Reshaping a nanobody against a carboxymuconolactone decarboxylase-like protein

The starting design is a 121-residue nanobody that sits against a helical face of its target, a carboxymuconolactone decarboxylase-like domain-containing protein from Bacillota. Nothing here has been measured: every structure and every effect on binding is a computed prediction.

The target, possibly one domain of the full protein: MVDNCFGDYYTRQGLNYQERELMTFCYLAAQGGVEPQLEGHAEANIQNGNDYLFLIKVISQNLPLIGYPRSLNALRCATEAKAKVEEQ

The starting nanobody: QVQLVESGGGLVQAGGSLRLSCAASGFTVSENVMYWYRQAPGKEREWVAAILISGGSTRYADSVKGRFTISRDNAKNTVYLQMNSLKPEDTAVYYCNVDRIGEGLTVDEYWGQGTQVTVSA

Predicted structure:
Amino acid sequence: MVDNCFGDYYTRQGLNYQERELMTFCYLAAQGGVEPQLEGHAEANIQNGNDYLFLIKVISQNLPLIGYPRSLNALRCATEAKAKVEEQ
Amino acid sequence: QVQLVESGGGLVQAGGSLRLSCAASGFTVSENVMYWYRQAPGKEREWVAAILISGGSTRYADSVKGRFTISRDNAKNTVYLQMNSLKPEDTAVYYCNVDRIGEGLTVDEYWGQGTQVTVSA
């Protein structure tokens, strides 16, 4: 019976796709000026379990860190992403 | 203070056309994604169309593609749904809807009262 640390190491220490997509969304929101990429990653988040309402909460939590213009931009991109996902 | 008021519904024969209007107040339609939904008797409310912020690009449910067109008039702060080639299956109450981004960067959902569309065979 091999309940080895190798398997635990990879699963315990790595971010999954959903977590990586959320992190990428947050970085792009903070960077600004990359609306196509920000919208595309918002779509990926919504399609993979970080839904629209959750992304709104994330942006709200980040407002003190990234400021009003970038937060407004991120809300607009997330809302457009929601509309695109709903079409599919 | 946000208000959405739909109008333009009515009775029309199959194959006919109607244009619905959604007059908005308390926010700017061009700065928000605007939606049309519909609800037929005994059915759940379903998404019909959206007009996006960027370039005013439009999205449609498969059941209405090629027959319905969403548009907006920014000067009148109004969203439209042009419905052509109407079918009895299009009979429903049509609702205007917005996920409105507020001044505090909150997002709140608003609905109009709805306008009845009835398509006779």

Numbering is sequential along each chain, with no antibody scheme applied. The binder's CDR3 loop covers a largely hydrophobic patch that includes the target's Tyr52, Ile56, Leu63, Tyr68, Leu72 and Leu75. CDR1, CDR2 and some framework residues follow a more charged stretch, from the target's Arg76 to Glu87. Each variant is built on, and compared with, the best design so far, called the working design.

1. Does p.Ser54Thr/p.Ile101Tyr undermine what the starting design already does well? Yes, predicted binding falls sharply. The binder's Ser54, in CDR2, hydrogen-bonds to the target's Glu80, while Ile101, in CDR3, rests against the target's Leu75 and Arg76. Threonine adds a branch and tyrosine a large ring, so either might crowd the site, but the variant has no reliable placement to inspect.

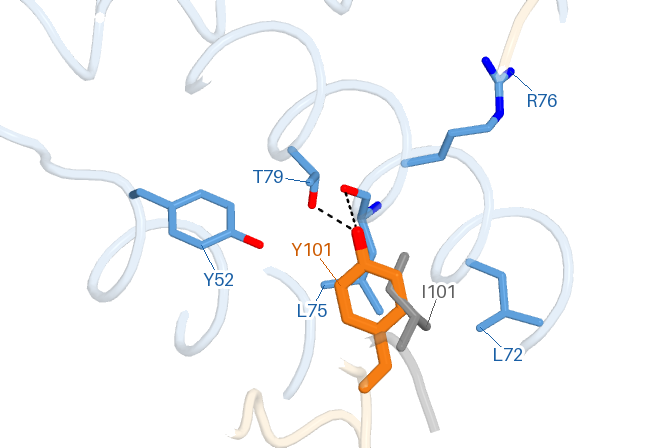
Position 101 in p.Ile101Tyr near the target's Leu72, Leu75 and Arg76, with the old side chain gray, the new one orange and target residues blue. Only one of the repeated predictions is pictured each time, with dashes for its possible hydrogen bonds; a bond that most other predictions lack is treated as absent in the text.

2. Is p.Leu105Asn expected to keep, gain or lose binding? It is likely to lose binding. In CDR3, Leu105 nestles among the target's Leu63, Tyr68, Ser71, Leu72 and Leu75, and asparagine gives up Tyr68 and Leu72. The binder's Glu103 also loses its backbone hydrogen bond to the target's Tyr68, though the binder's Tyr60 gains one to the target's Glu87. A polar amide probably suits this greasy patch poorly.

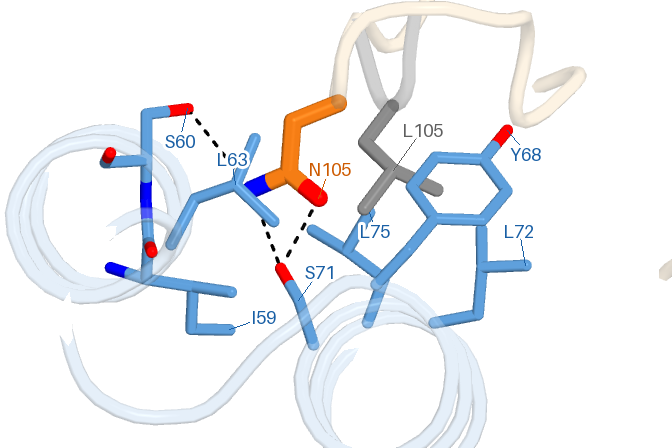
The p.Leu105Asn substitution beside the target's Leu63, Tyr68, Ser71, Leu72 and Leu75.

3. Does p.Asp99Tyr strengthen or weaken the complex? It weakens it greatly, the prediction says. Asp99, in CDR3, touches the target's Tyr52 and forms a salt bridge with its Lys82. Tyrosine removes the charge and adds considerable bulk. No trustworthy arrangement emerges, so this variant alone cannot say which matters more.

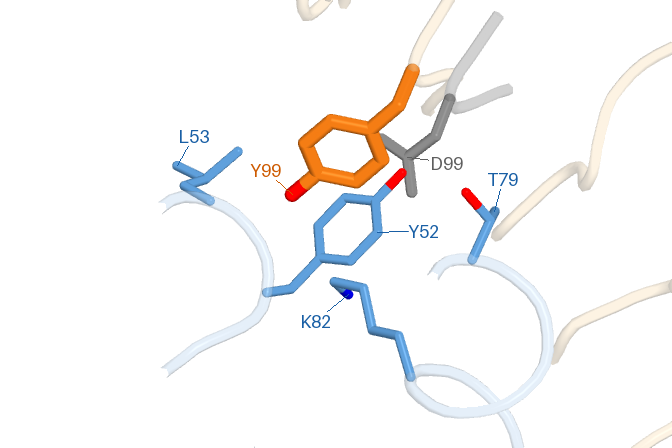
The p.Asp99Tyr substitution near the target's Tyr52 and Lys82.

4. Does p.Asp99Val undercut the working design? No, it is predicted to build on it, and it is carried forward. Valine keeps the contact with the target's Tyr52 without the salt bridge, which suggests that tyrosine's problem is size. The binder's Glu31 gains a backbone hydrogen bond to the target's Arg76, and its Tyr35 now touches the target's Thr79 and hydrogen-bonds to that residue's backbone. CDR3 also shifts: Ile101 leaves the target's Leu75 and Arg76 for Leu63, Tyr68, Ser71 and Leu72, and Glu103 loses its bond to the target's Tyr68. The gain may come from this wider resettling.

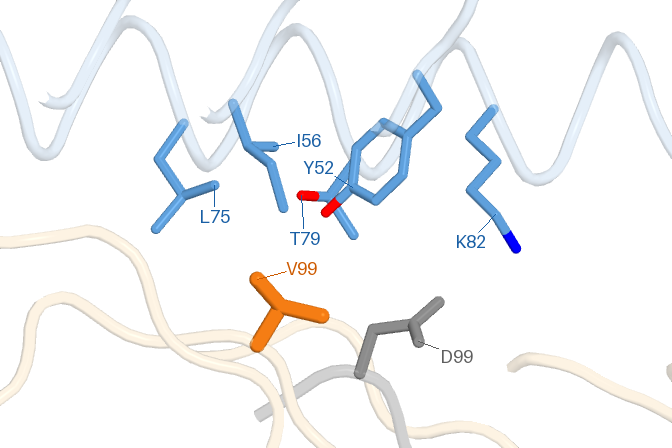
The p.Asp99Val substitution among the target's Tyr52, Thr79 and Lys82.

5. Should p.Ile53Leu/p.Ser54His keep, gain or lose binding? A large loss is likely. In the working design's CDR2, Ile53 leans on the target's Arg76 and makes a backbone hydrogen bond to its Glu80, which Ser54 now only grazes. Moving one branch point and adding a ring next door may disturb the loop, but the variant's position is too uncertain to tell.

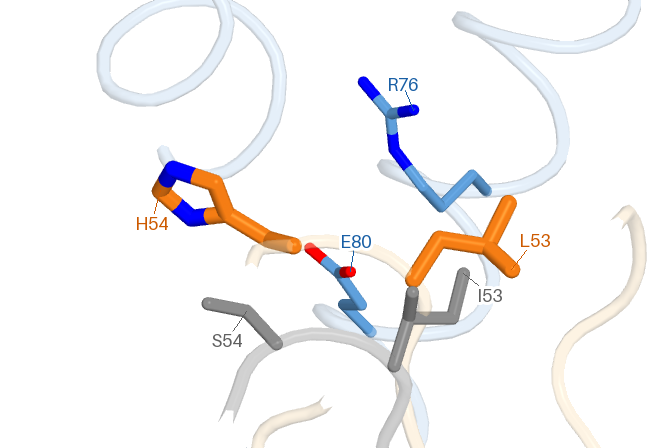
The p.Ile53Leu/p.Ser54His pair beside the target's Arg76 and Glu80.

6. Is the complex stronger or weaker with p.Tyr35Phe/p.Ile101Thr? It is predicted to be much weaker. Tyr35, in CDR1, lies against the target's Thr79 and Ala83, and phenylalanine lacks the hydroxyl for its hydrogen bond to the Thr79 backbone. Threonine puts a smaller, more polar side chain against the target's Leu63, Tyr68 and Leu72. No dependable complex is modelled, and the two effects cannot be separated here.

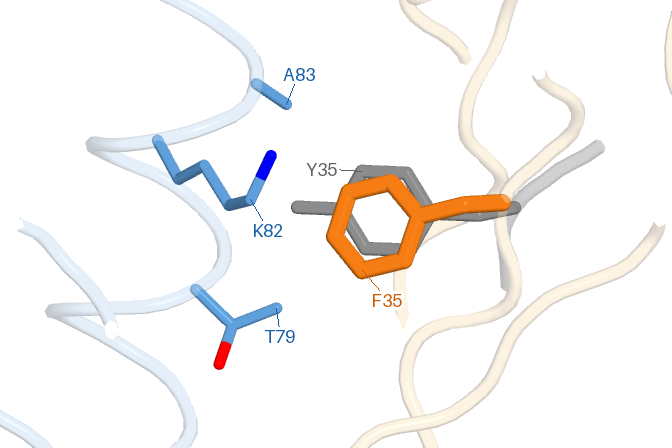
The p.Tyr35Phe substitution near the target's Thr79, Lys82 and Ala83.

7. Does p.Tyr35Phe/p.Leu52Ile undermine the working design? Yes, severely, according to the prediction. The same hydroxyl goes, while CDR2's Leu52, which rests on the target's Glu80, becomes an isomer branched closer to the backbone. Both substitutions look mild, and without a credible placement the contacts offer no explanation.

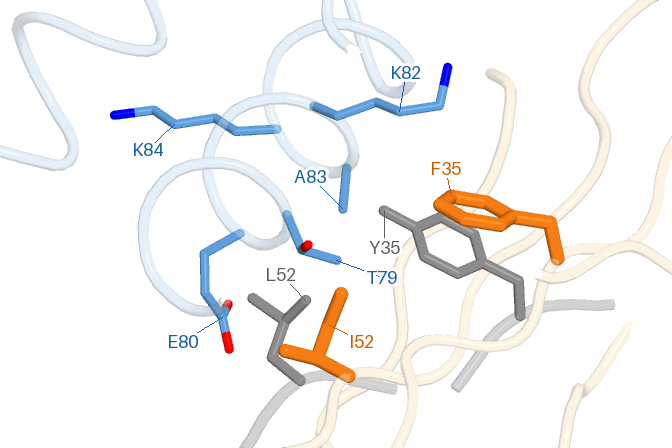
The p.Tyr35Phe/p.Leu52Ile pair along the target's Thr79, Glu80, Ala83 and Lys84.

8. What is expected of p.Val99Ile/p.Leu105Phe: binding kept, gained or lost? Lost, by a wide margin. The binder's Val99 touches the target's Tyr52, and its Leu105 now meets only the target's Leu63. Both replacements are hydrophobic but larger, and the variant finds no convincing seat. Crowding would fit the earlier result with tyrosine at 99, although either substitution could be responsible.

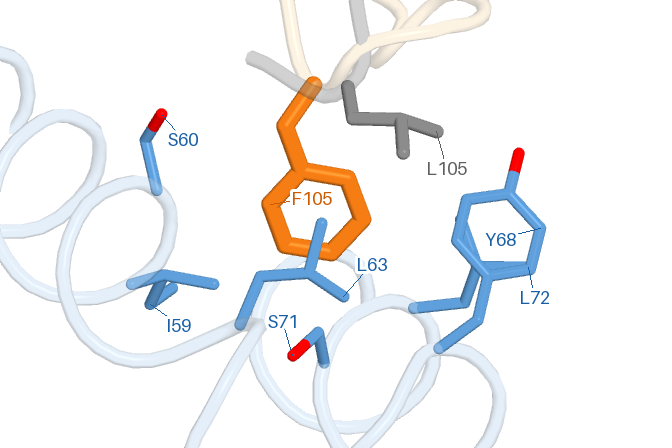
The p.Leu105Phe substitution near the target's Leu63, Tyr68 and Leu72.

9. Does p.Tyr35Phe/p.Ser54Arg strengthen or weaken the complex? It strengthens the predicted complex greatly and becomes the working design. The binder's Phe35 loses the hydrogen bond but lies against the target's Thr79, Lys82 and Ala83. Where serine hardly reached Glu80, Arg54 forms salt bridges with the target's Glu39 and Glu80, plus a backbone hydrogen bond to Glu80. A long, positive side chain plausibly suits this acidic pair, though neither substitution is tried alone. Phe35 is evidently tolerable here, which casts suspicion on its partners in variants 6 and 7.

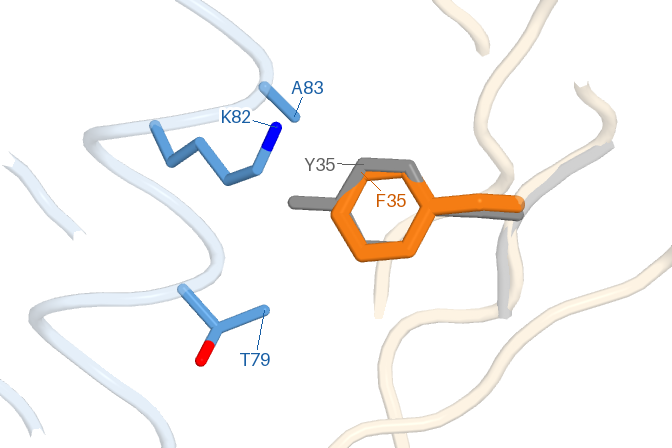
The p.Tyr35Phe substitution against the target's Thr79, Lys82 and Ala83.

10. Does p.Val33Leu/p.Val107Lys erode what the working design does well? Yes, predicted binding drops steeply. CDR1's Val33 sits against the target's Thr79 and Glu80. CDR3's Val107 fits among the target's Ile56, Ile59 and Leu75, with a backbone hydrogen bond to its Ser60. Burying a lysine there would probably be costly, and leucine may be too large at 33, but no reliable structure confirms either idea.

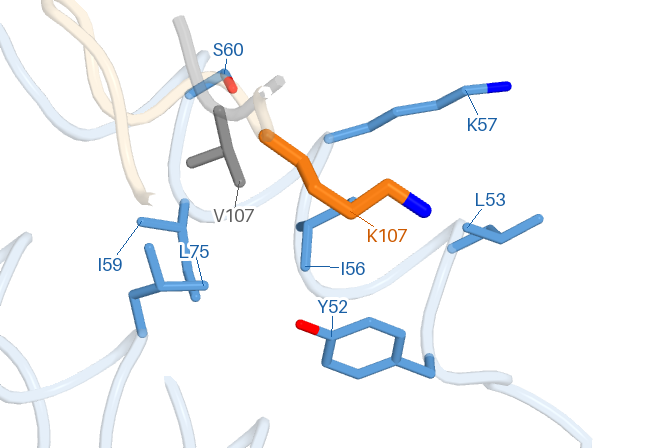
The p.Val107Lys variant laid onto the earlier design's pose, near the target's Ile56, Ile59, Ser60 and Leu75.

11. Is p.Glu31Thr/p.Leu52Glu likely to keep, gain or lose binding? It is likely to lose a great deal. In CDR1, Thr31 drops the backbone hydrogen bond to the target's Arg76. Leu52 covers the target's Glu80 and Lys84, whereas glutamate keeps only Glu80 and sets negative charge beside negative charge. The binder's Arg54 loses its salt bridge to that residue, and its Tyr37 loses a hydrogen bond to the target's Lys82. New CDR3 contacts with the target's Leu53 and Ser60 do not compensate. Repulsion is a plausible contributor.

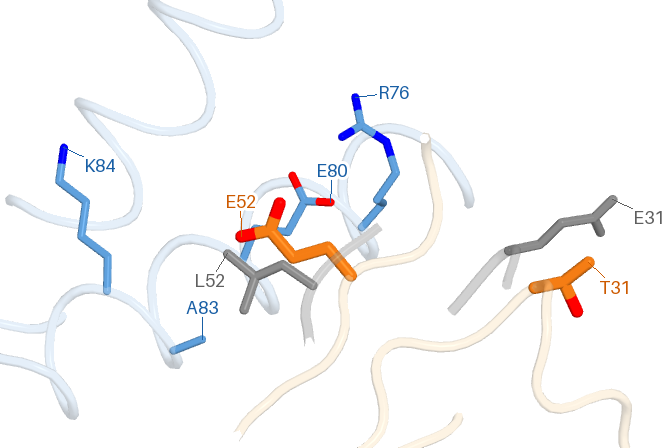
The p.Glu31Thr/p.Leu52Glu pair near the target's Arg76, Glu80 and Lys84.

12. Does p.Leu52Pro/p.Glu109Asp tighten or loosen the complex? It is predicted to loosen it considerably. Proline leaves the target's Lys84 and only brushes its Glu80, and the binder's Arg54 loses both its salt bridge and its backbone hydrogen bond to Glu80. In CDR3, aspartate gives up Glu109's faint contact with the target's Leu53. The losses cluster in CDR2, suggesting that proline distorts the loop, though the pair is not separated.

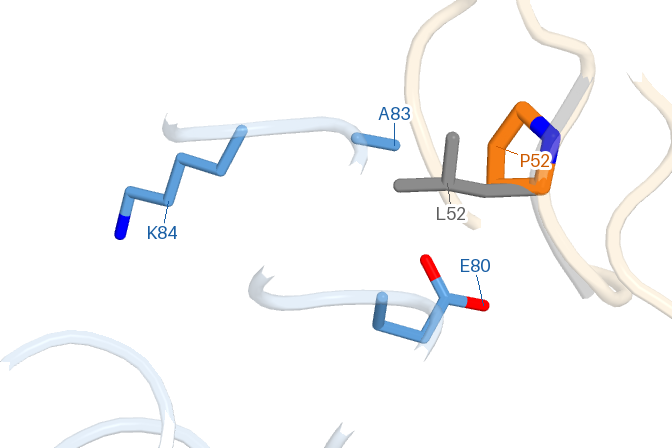
The p.Leu52Pro substitution beside the target's Glu80, Ala83 and Lys84.

13. Does p.Asp108Glu/p.Glu109Ile undermine the working design? No, it improves predicted binding and becomes the new working design. The binder's position 108 makes no lasting target contact with either side chain. At 109, a glutamate that skims the target's Leu53 gives way to an isoleucine resting on its Ile56. Extending CDR3's hydrophobic surface is a reasonable explanation, but a contribution from Glu108 cannot be excluded.

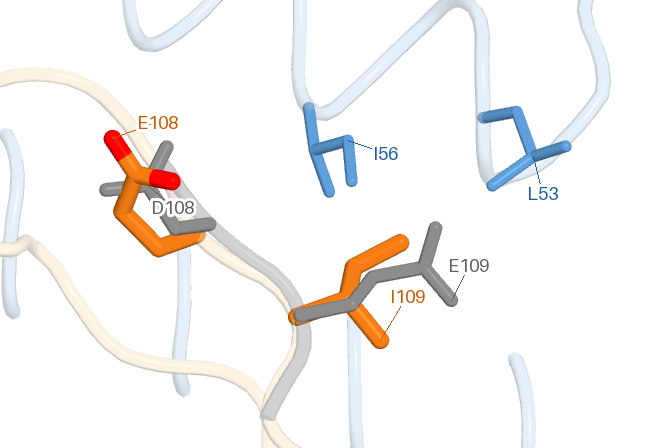
The p.Asp108Glu/p.Glu109Ile pair near the target's Leu53 and Ile56.

14. Is p.Arg59Tyr/p.Arg100Ile expected to keep, gain or lose binding? A heavy loss is expected. CDR2's Arg59 stretches along the target's Ala83, Lys84 and Glu87, forming a salt bridge with Glu87 despite the nearby positive charge of Lys84. CDR3's Arg100 scarcely meets the target's Leu75. Tyrosine cannot supply the salt bridge, a possible cause, but the variant cannot be placed with confidence.

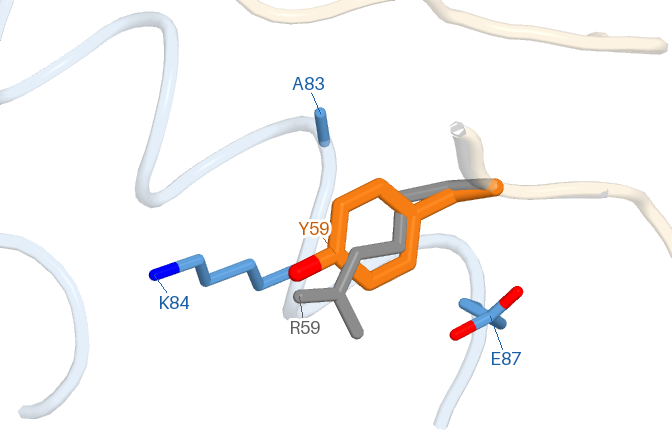
The p.Arg59Tyr variant laid onto the earlier design's pose, beside the target's Ala83, Lys84 and Glu87.

15. Does p.Arg59Ile/p.Val107Ile strengthen or weaken the complex? It weakens the modelled complex substantially, leaving no reliable arrangement. Isoleucine at 59 removes the charge clash with the target's Lys84, but also the pairing with its Glu87. At 107, the extra carbon must fit among the target's Ile56, Ile59 and Leu75. Either substitution might explain the loss.

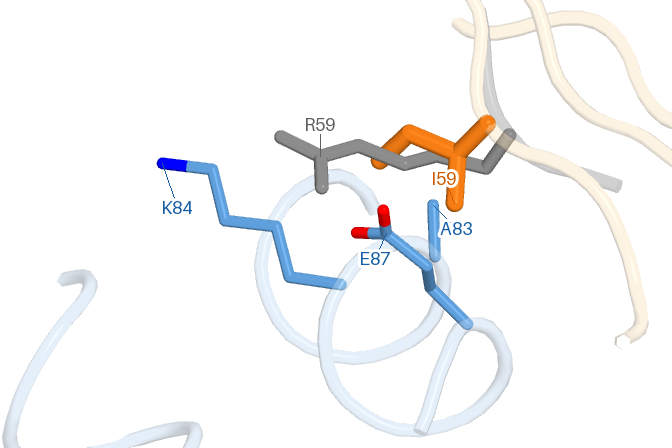
The p.Arg59Ile substitution near the target's Ala83, Lys84 and Glu87.

16. Does p.Ile53Leu/p.Arg59Leu undo what the working design does well? Yes, the predicted loss is large, with no dependable placement. The substitutions reshape the side chain against the target's Arg76 and remove the salt bridge to its Glu87. Every replacement of the binder's Arg59 is uncharged and fares badly, suggesting that its charge matters. However, each has a partner, and p.Ile53Leu also appears in the much weaker variant 5.

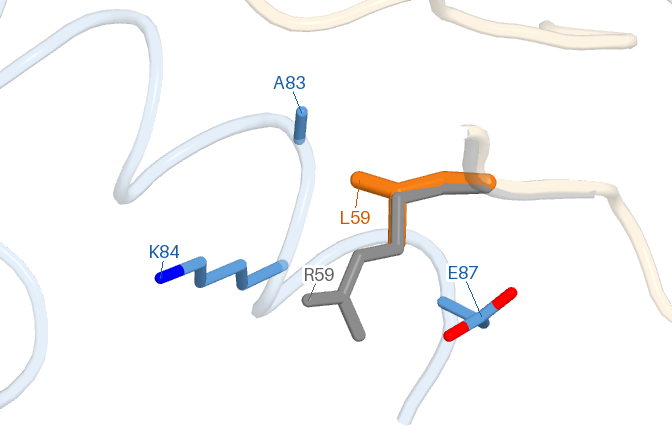
The p.Arg59Leu variant laid onto the earlier design's pose, near the target's Ala83, Lys84 and Glu87.

The best design overall is variant 13, carrying p.Tyr35Phe/p.Ser54Arg/p.Asp99Val/p.Asp108Glu/p.Glu109Ile. Its interface is confidently modelled, and its predicted binding is far better than that of the starting design.

Its sequence: QVQLVESGGGLVQAGGSLRLSCAASGFTVSENVMFWYRQAPGKEREWVAAILIRGGSTRYADSVKGRFTISRDNAKNTVYLQMNSLKPEDTAVYYCNVVRIGEGLTVEIYWGQGTQVTVSA

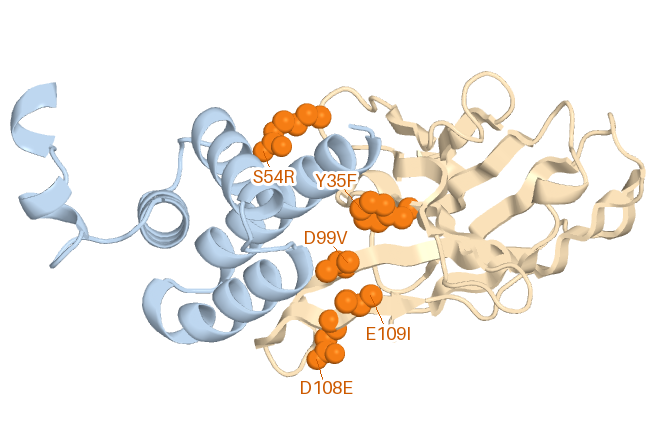
The whole final complex, with the target pale blue, the binder pale orange and the side chains that differ from the start as orange spheres.

So what does this target want? Over its hydrophobic patch, the predictions favor modest aliphatic side chains in CDR3: Val99 against the target's Tyr52, Ile101 and Leu105 around its Leu63 and Tyr68, Val107 among its Ile56, Ile59 and Leu75, and Ile109 on its Ile56.

Along the charged stretch, they favor Arg54 reaching the target's Glu39 and Glu80, and Arg59 pairing with its Glu87. The binder's Val33, Phe35, Leu52 and Ile53 supply nonpolar contacts from the target's Arg76 to Lys84, while framework residues Tyr37 and Trp47 meet the target's Lys82 and Glu87, respectively.

They disfavor a bulky ring at binder position 99 and a polar amide at 105. Less certainly, since these come only in pairs, they argue against an acid or proline at 52, an uncharged residue at 59, and bulkier or more polar residues at 101 and 107.